# Antibody Fv mutants against a FaeA-like family protein

The target was a FaeA-like family protein from Budviciaceae.

Target sequence: MINNNKTGEKVTKGAMITEEILDTLIEQCAARYAMVKEKVSLSGDISDETLRLIGPTTNDIAEICVINVYQARYYLLKLMEEGRVLKTGVKKGYPLHWWLIGAEK

Starting Fv, with heavy and light chains each numbered sequentially: VH: EVQLVQSGAEVKKPGASVKVSCKASGYTFTRHAMHWVRQAPGQGLEWIGYIMPLNGRTTYRRKFQGRVTMTADTSTSTVYMELSSLRSEDTAVYYCARHVVYLNQVSLDYWGQGTLVTVSS VL: DVQVTQSPSSLSASVGDRVTITCRSSQSDVEIGLPQSLSWYLHKPGKAPQLLIYESSKRASGVPDRFSGSGSGTDFTLTISSLQPEDFATYYCQQSNDNPWTFGQGTKVEIK

The two are predicted to dock like this:
């Protein structure tokens, strides 16, 4: 599906999915940070430990954006390469959690 | 236990509108999109679209755009589908179905009981 | 859009028969080559559809092991190893790769 933006330019399906993932991260990270901000230090960037507690998983993003996990992972990794999101490091038995850079500020 | 309970059967005339409800229970309503699928007599399952209750976003199949509107009421955990400018070919059983991403797959794991909409003159 | 084609459109079988239904899905118009995957549903008149198989081969909760799915890429198969009286129904595949979430046209399994 190709949609025009307010300037009349065509928008690709990939750009639409990316925008939905970003909108979802804005909403989810804000809500999740609000739930824990009294217990979390504001002295630095959010840690892997904290992300595993509060960060949305790839599955959470796929569910909310109504896409499959492969699409969610693909676009989330692209956003990370662009410096827009963080992910947790690999830990056996734990899913990846994601965070919008700057959401905690 | 997940349950999707739909509103009762409707009889409508051509040109009218119908609004079908689907009340969800047994899960976190805002975490899962709700799909609508219909089956006309003698036909297969036809996907209509979905709504994501968390943010109200919808996607409709092209043939229904302009005639279908889906809304969600998070206070009652209820999704609505309204179909306007009804035609006789819109006679069908309309189902709501819950979107789930399990492991790595998208599926419709729970379905409402169906709502018969009959369009006749 | 990803299109899904089922075959056969109908078949007649007896209790105890082995039944095979196939689906072929088209390639999605996405930026990357995603693994193709399908779900399978059973639908009887007057009842809600029931999920049987997800991720092409995994049985949903409570589905008997006589139902199995296989396949990858674009070609997928649902097999009922020994047909039971309750298995006479219409079976649908649905692609889960991309919107719109399209169904195959259905395969009606009738008693011979």
């Amino acid at each position: 599906m190709i949609n025009n933006n307010k300037t009349g330019e065509k928008v690709t399906k990939g750009a639409m999915i990316t925008e939905e993932i970003l909108d979802t991260l804005i909403e989810q990270c804000a809500a999740r940070y609000a739930m824990v901000k009294e217990k979390v230090s504001l002295s630095g960037d959010i840690s892997d430990e904290t992300l595993r507690l509060i960060g949305p998983t790839t599955n959470d993003i796929a569910e909310i954006c109504v896409i499959n996990v492969y699409q969610a992972r693909y676009y989330l990794l692209k956003l990370m390469e662009e410096g827009r999101v963080l992910k947790t490091g690999v830990k056996k038995g734990y899913p990846l959690h994601w965070w919008l850079i700057g959401a905690e500020k | 236990e997940v349950q999707l309970v739909q509103s009762g059967a409707e009889v409508k005339k051509p040109g009218a509108s119908v609004k079908v409800s689907c009340k969800a229970s047994g899960y976190t309503f805002t975490r899962h999109a709700m799909h609508w699928v219909r089956q006309a007599p003698g036909q297969g399952l036809e996907w209509i679209g979905y709504i994501m209750p968390l943010n109200g976003r919808t996607t409709y199949r092209r043939k229904f755009q302009g005639r279908v509107t889906m809304t969600a009421d998070t206070s009652t955990s209820t999704v609505y589908m309204e179909l306007s400018s009804l035609r006789s070919e819109d006679t069908a059983v309309y189902y709501c179905a819950r979107h789930v991403v399990y492991l790595n797959q998208v599926s419709l794991d729970y379905w409402g009981q169906g709502t018969l909409v009959t369009v006749s003159s | 859009d990803v299109q899904v084609t089922q075959s056969p459109s109908s078949l007649s079988a007896s209790v105890g028969d082995r039944v095979t239904i196939t689906c072929r899905s088209s390639q999605s118009d996405v930026e990357i080559g995603l693994p193709q995957s399908l779900s399978w549903y059973l639908h009887k008149p007057g009842k809600a559809p029931q999920l049987l198989i997800y991720e092409s081969s995994k049985r949903a909760s409570g589905v008997p092991d006589r139902f199995s799915g296989s396949g990858s890429g674009t070609d997928f198969t649902l097999t009922i190893s020994s047909l039971q009286p309750e298995d006479f129904a219409t079976y649908y595949c649905q692609q889960s790769n991309d919107n719109p979430w399209t169904f195959g046209q259905g395969t009606k399994v009738e008693i011979k």

All structures and binding outcomes here were computed rather than measured.

## Heavy N55→H, R57→Y, N104→W

The starting Fv served as the template. Heavy N55 grazed target E20, E27 and I64, heavy R57 formed salt bridges with target E20 and D23, and heavy N104 lay against target V69 and Y70. Against the template, predicted binding was far worse. The mutant had no reliable pose, though lost charge pairing may have contributed.

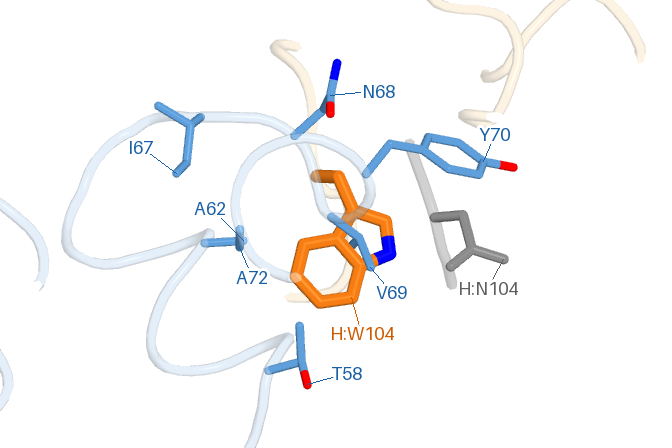
Heavy N104→W overlaid on the template pose near target V69 and Y70, with the old side chain gray, the new one orange and target residues blue. Here and below, any dashes link polar atoms that lie close in one sampled model; only those that persist from model to model count as bonds in the text.

## Heavy N104→D; light E31→Y, I32→M

Heavy N104 touched target V69 and Y70, while light E31 and I32 met target Y75 and Y74, respectively. By the model's reckoning, this mutant was a much weaker binder. It could not be placed confidently, leaving the cause open.

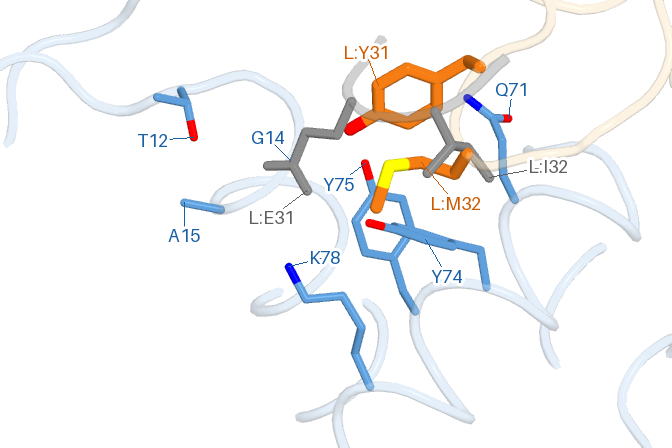
Light E31→Y and I32→M overlaid near target Y74 and Y75.

## Heavy H99→E, N104→S; light N99→L

Heavy H99 rested on target V66, heavy N104 met target V69 and Y70, and light N99 made a backbone hydrogen bond to target K13. When these swaps were applied, computed binding fell sharply. No dependable pose emerged, but a charge beside hydrophobic target V66 may have been costly.

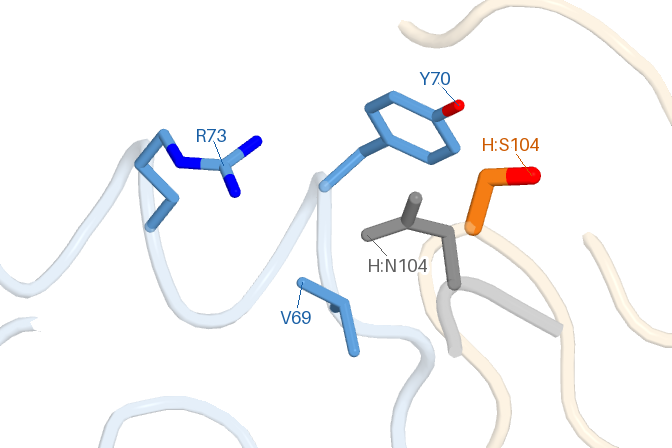
Heavy N104→S overlaid near target V69, Y70 and R73.

## Heavy V100→D, V106→I; light E31→D

Heavy V100 brushed target E63, heavy V106 sat against target N68, and light E31 touched target Y75. On introducing the swaps, we saw much looser predicted binding. The pose was uncertain, although the new heavy aspartate might have repelled target E63.

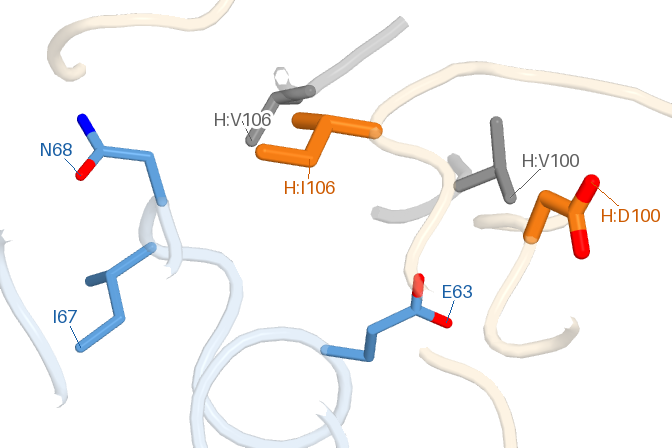
Heavy V106→I and V100→D with target E63, I67 and N68.

## Heavy T28→D, H99→R, N104→G; light E31→D

Heavy T28 had no stable contact. Heavy H99 touched target V66, heavy N104 met target V69 and Y70, and light E31 met target Y75. Modelled binding was greatly diminished by these swaps. No trustworthy pose resulted; arginine, like glutamate, may have suited the spot beside target V66 poorly.

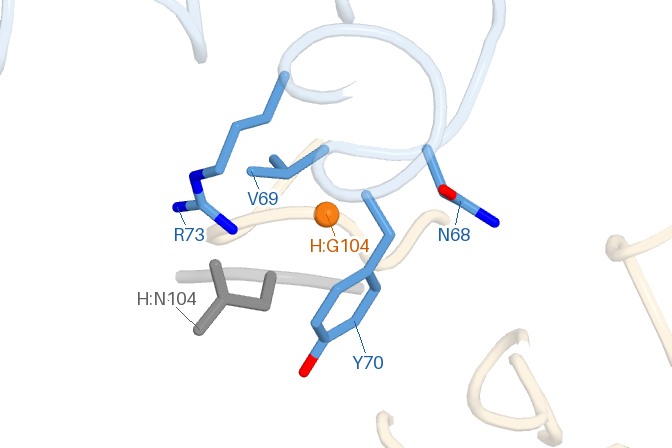
Heavy N104→G overlaid near target V69 and Y70.

## Heavy R57→N, N104→F; light I32→L

Heavy R57 paired with target E20 and D23, heavy N104 adjoined target V69 and Y70, and light I32 leaned on target Y74. Predicted binding worsened greatly, and no clear pose formed. Losing the arginine while enlarging heavy 104 was again a possible cause.

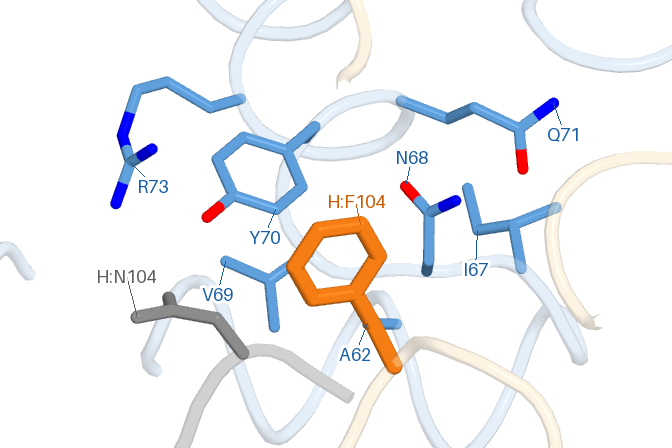
Heavy N104→F overlaid near target N68, V69 and Y70.

## Heavy L103→P, V106→L; light N97→S

Heavy L103 skimmed target N59 and V69. Target N68 contacted heavy V106 and shared a backbone hydrogen bond with light N97. Relative to the template, the prediction was far worse. The pose was unresolved, but proline, which lacks a backbone NH, may have disturbed CDR-H3.

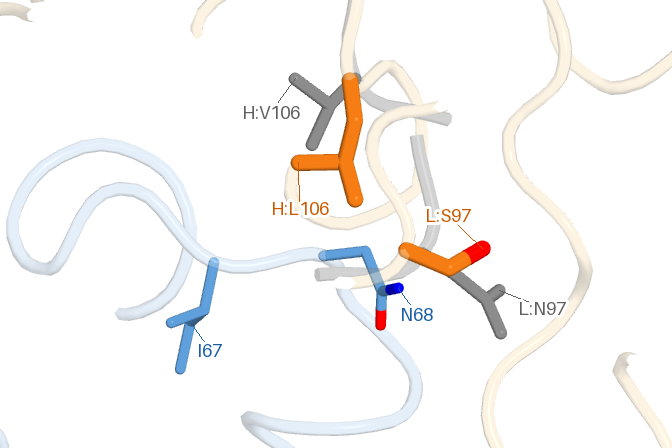
Heavy V106→L and light N97→S overlaid near target I67 and N68.

## Heavy R31→F, R57→I; light D98→S

Salt bridges linked heavy R31 to target D60, heavy R57 to target E20 and D23, and light D98 to target K13. Light D98 also hydrogen-bonded to target Q71. The model judged this mutant a far weaker binder and gave it no firm placement. Removing these complementary charges together probably hurt.

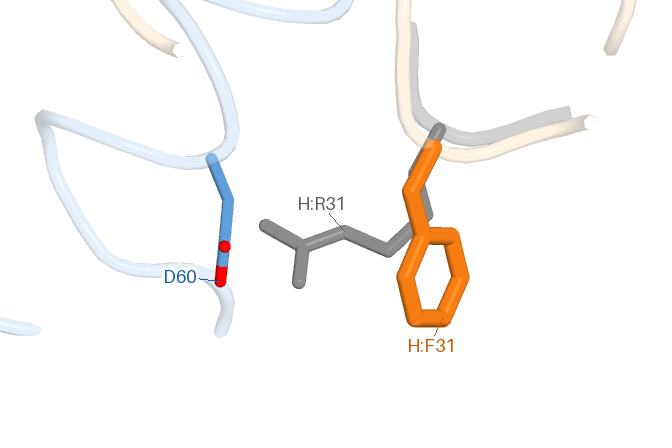
Heavy R31→F overlaid near target D60.

## Heavy L103→E, N104→S; light V30→L

Heavy L103 only grazed target N59 and V69, heavy N104 lay against target V69 and Y70, and light V30 had no lasting contact. With these swaps applied, predicted binding rose greatly, and the mutant became the template.

Heavy E103 made backbone-to-backbone hydrogen bonds with target V69 and Y70 and a salt bridge with target R73. Heavy S104 made a backbone hydrogen bond to target N68, and light L30 reached target K13. Elsewhere, heavy R31 gained a salt bridge with target E63, and heavy R57 traded target D23 for E27. Backbone pairing plausibly anchored CDR-H3, though no swap was tested alone.

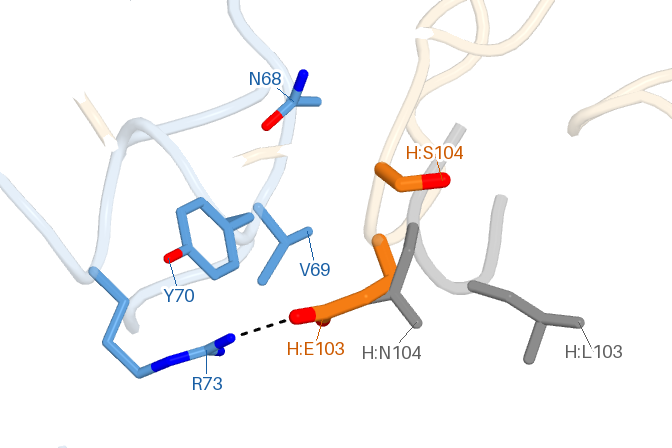
Heavy L103→E and N104→S near target N68, V69, Y70 and R73, with the old binder overlaid on the new pose.

## Heavy H99→T, V101→H, E103→V, Q105→H

Heavy H99 touched target V66, and heavy V101 nestled against target A62, E63 and N68. Heavy E103 held target V69, Y70 and R73, while heavy Q105 brushed target N68. With the swaps in place, we saw far looser modelled binding. No reliable pose remained; histidine may have been too large for the valine's site.

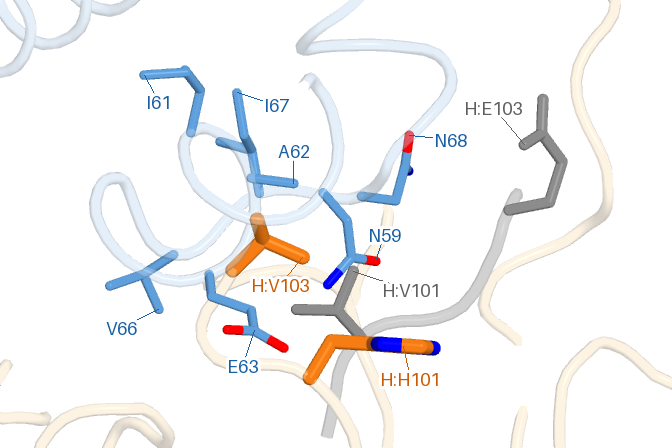
Heavy E103→V and V101→H overlaid near target A62, E63 and N68.

## Heavy V106→H; light I32→L, N99→Y

Heavy V106 contacted target I67 and N68, light I32 lay among target Y70, Q71, Y74 and Y75, and light N99 made a backbone hydrogen bond to target K13. Expected binding was greatly diminished by the swaps.

Heavy H106 hydrogen-bonded to the backbone of target I67 and N68, and light Y99 to that of target V66. However, the pose shifted, light L32 lost target Y70, and heavy Y102 and E103 lost their backbone bonds to target V69. The new bonds apparently could not make up for the disrupted pairing.

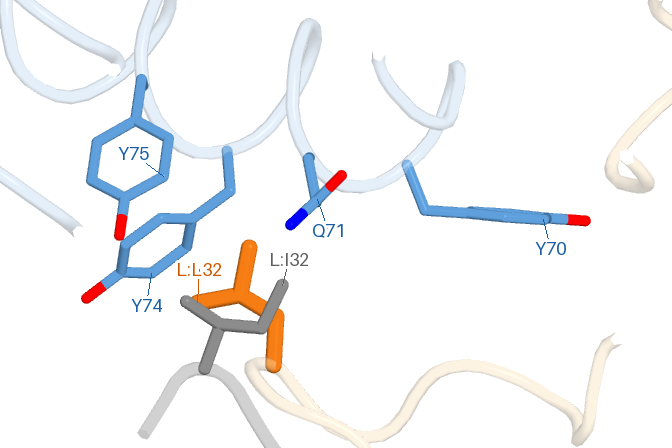
Light I32→L with target Y70, Q71, Y74 and Y75.

## Heavy M52→V, E103→L; light I32→T

Heavy M52 rested on target I64, heavy E103 engaged target V69, Y70 and R73, and light I32 sat among target Y70, Q71, Y74 and Y75. Predicted binding worsened.

Heavy V52 scarcely reached target I64, and light T32 kept only target Y74 and Y75. Heavy L103 retained the backbone bonds without the salt bridge, and heavy R57 lost its bridge to target E27. These losses probably added up.

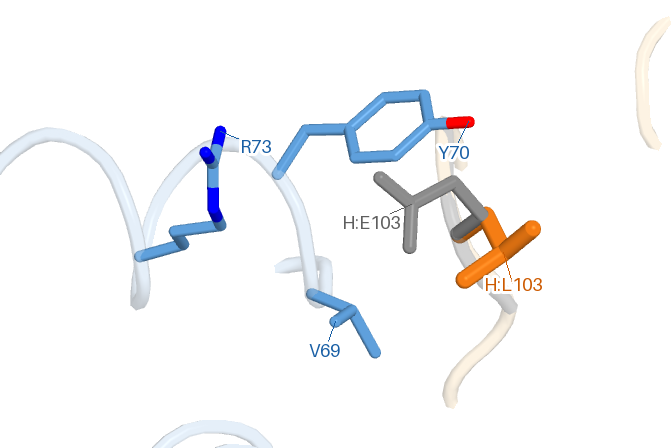
Heavy E103→L with target V69, Y70 and R73.

## Heavy H99→S, S104→N, D109→L; light N99→L

Heavy H99 lay against target V66, and heavy D109 had no steady contact. Heavy S104 and light N99 made backbone hydrogen bonds to target N68 and K13, respectively. Against the template, computed binding was better, so this mutant replaced it.

Heavy S99, heavy N104 and light L99 only brushed target V66, N68 and M1, respectively, and heavy L109 still made no steady contact. Target E63 gained a hydrogen bond from heavy H32 but lost its salt bridge with heavy R31. These contacts did not readily explain the gain.

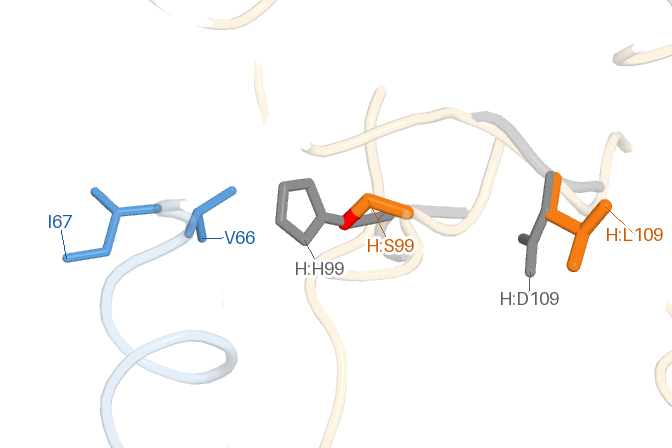
Heavy H99→S and D109→L with target V66 and I67.

## Heavy R31→S, E103→L; light E31→D, I32→V

Heavy R31 and E103 formed salt bridges with target D60 and R73, respectively. Light E31 skimmed target K13, G14 and Y75, and light I32 contacted target Y70, Q71, Y74 and Y75. By the model's reckoning, the mutant bound about as well as the template, which was kept.

Both bridges vanished, and light D31 and V32 had no stable contacts. Heavy L103 preserved the backbone pairing and, along with heavy N104, pressed against target Y70, perhaps offsetting the losses.

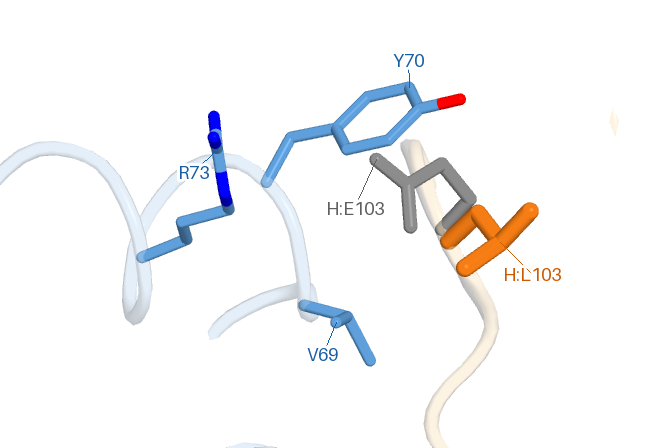
Heavy E103→L beside target V69, Y70 and R73.

## Heavy E103→D, V106→S; light I32→V

Heavy E103 held target V69, Y70 and R73, heavy V106 covered target V66, I67 and N68, and light I32 met target Q71 and the nearby tyrosines. When these swaps were applied, predicted binding dropped steeply, with no credible pose. Light I32→V had been tolerated in the previous mutant, making the heavy swaps the likelier cause.

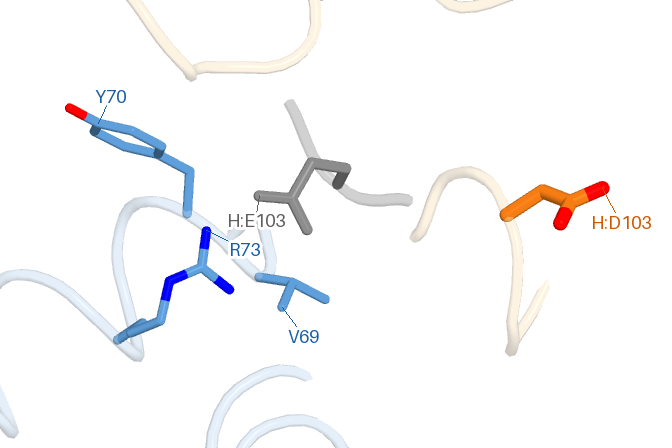
Heavy E103→D overlaid near target V69, Y70 and R73.

## Heavy V101→T, Y102→R, V106→A; light E31→L

Heavy V101 and V106 together covered target A62, E63 and V66 through N68. Heavy Y102 paired backbones with target V69, and light E31 grazed target K13, G14 and Y75. On making the swaps, we saw much looser computed binding. Placement was uncertain, but a more polar or smaller residue in place of each valine may have weakened central packing.

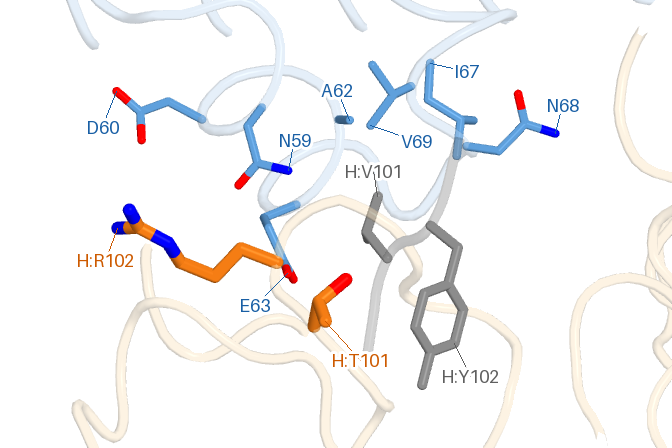
Heavy V101→T and Y102→R overlaid near target A62, E63, N68 and V69.

## Heavy H32→E, M52→W, N104→L, Q105→T

Heavy H32 hydrogen-bonded to target E63, heavy M52 leaned on target I64, and heavy N104 and Q105 lightly touched target N68. Predicted binding was severely diminished by these swaps. Without a reliable pose, repulsion from target E63 and crowding at target I64 remained conjectures.

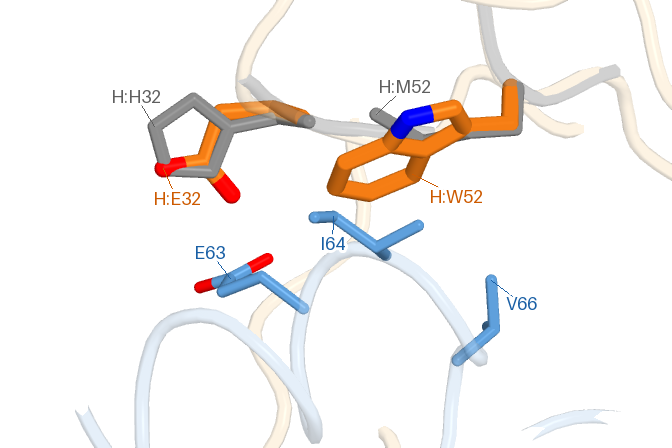
Heavy M52→W and H32→E overlaid near target E63, I64 and V66.

## The final template and what the predictions favored

The best design carried heavy H99→S, L103→E and D109→L with light V30→L and N99→L, while heavy 104 had returned to asparagine. It had a confidently modelled interface and was predicted to bind far better than the start.

Final sequence: VH: EVQLVQSGAEVKKPGASVKVSCKASGYTFTRHAMHWVRQAPGQGLEWIGYIMPLNGRTTYRRKFQGRVTMTADTSTSTVYMELSSLRSEDTAVYYCARSVVYENQVSLLYWGQGTLVTVSS VL: DVQVTQSPSSLSASVGDRVTITCRSSQSDLEIGLPQSLSWYLHKPGKAPQLLIYESSKRASGVPDRFSGSGSGTDFTLTISSLQPEDFATYYCQQSNDLPWTFGQGTKVEIK

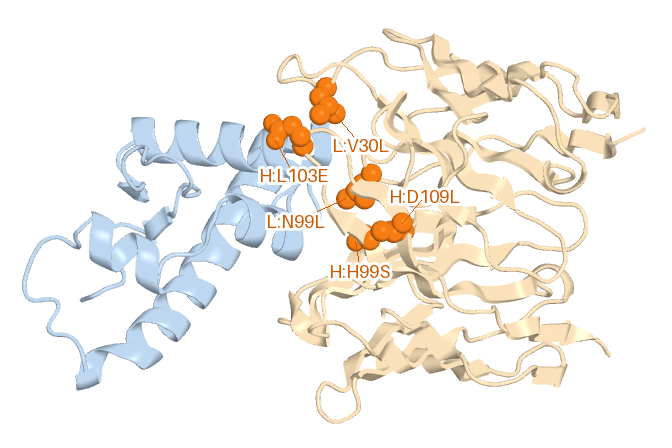
The final complex, with the target pale blue, the binder pale orange and side chains that differ from the start as orange spheres.

The predictions favored a CDR-H3 whose backbone at heavy 102 and 103 paired with target V69 and Y70. Glutamate at heavy 103 added a salt bridge to target R73, although leucine also supported the pairing. On either side, compact hydrophobic valines at heavy 101 and 106 covered target A62, E63 and V66 through N68. Heavy A33, Y50, M52 and L54 supplied nonpolar surface for target I64 and V66, as light I32 and L34 did for the target's tyrosines.

Around this core, the favored design matched heavy R57 with target E27, heavy H32 with target E63, and light D98 with target K13. The contacts of heavy R31 and light I32 were dispensable in one combination.

The predictions disfavored every mutant that replaced heavy R57, V101 or V106, put a large hydrophobic residue at heavy 104, or placed glutamate or arginine at heavy 99. Because swaps always came in groups, these preferences at single positions remained inferences.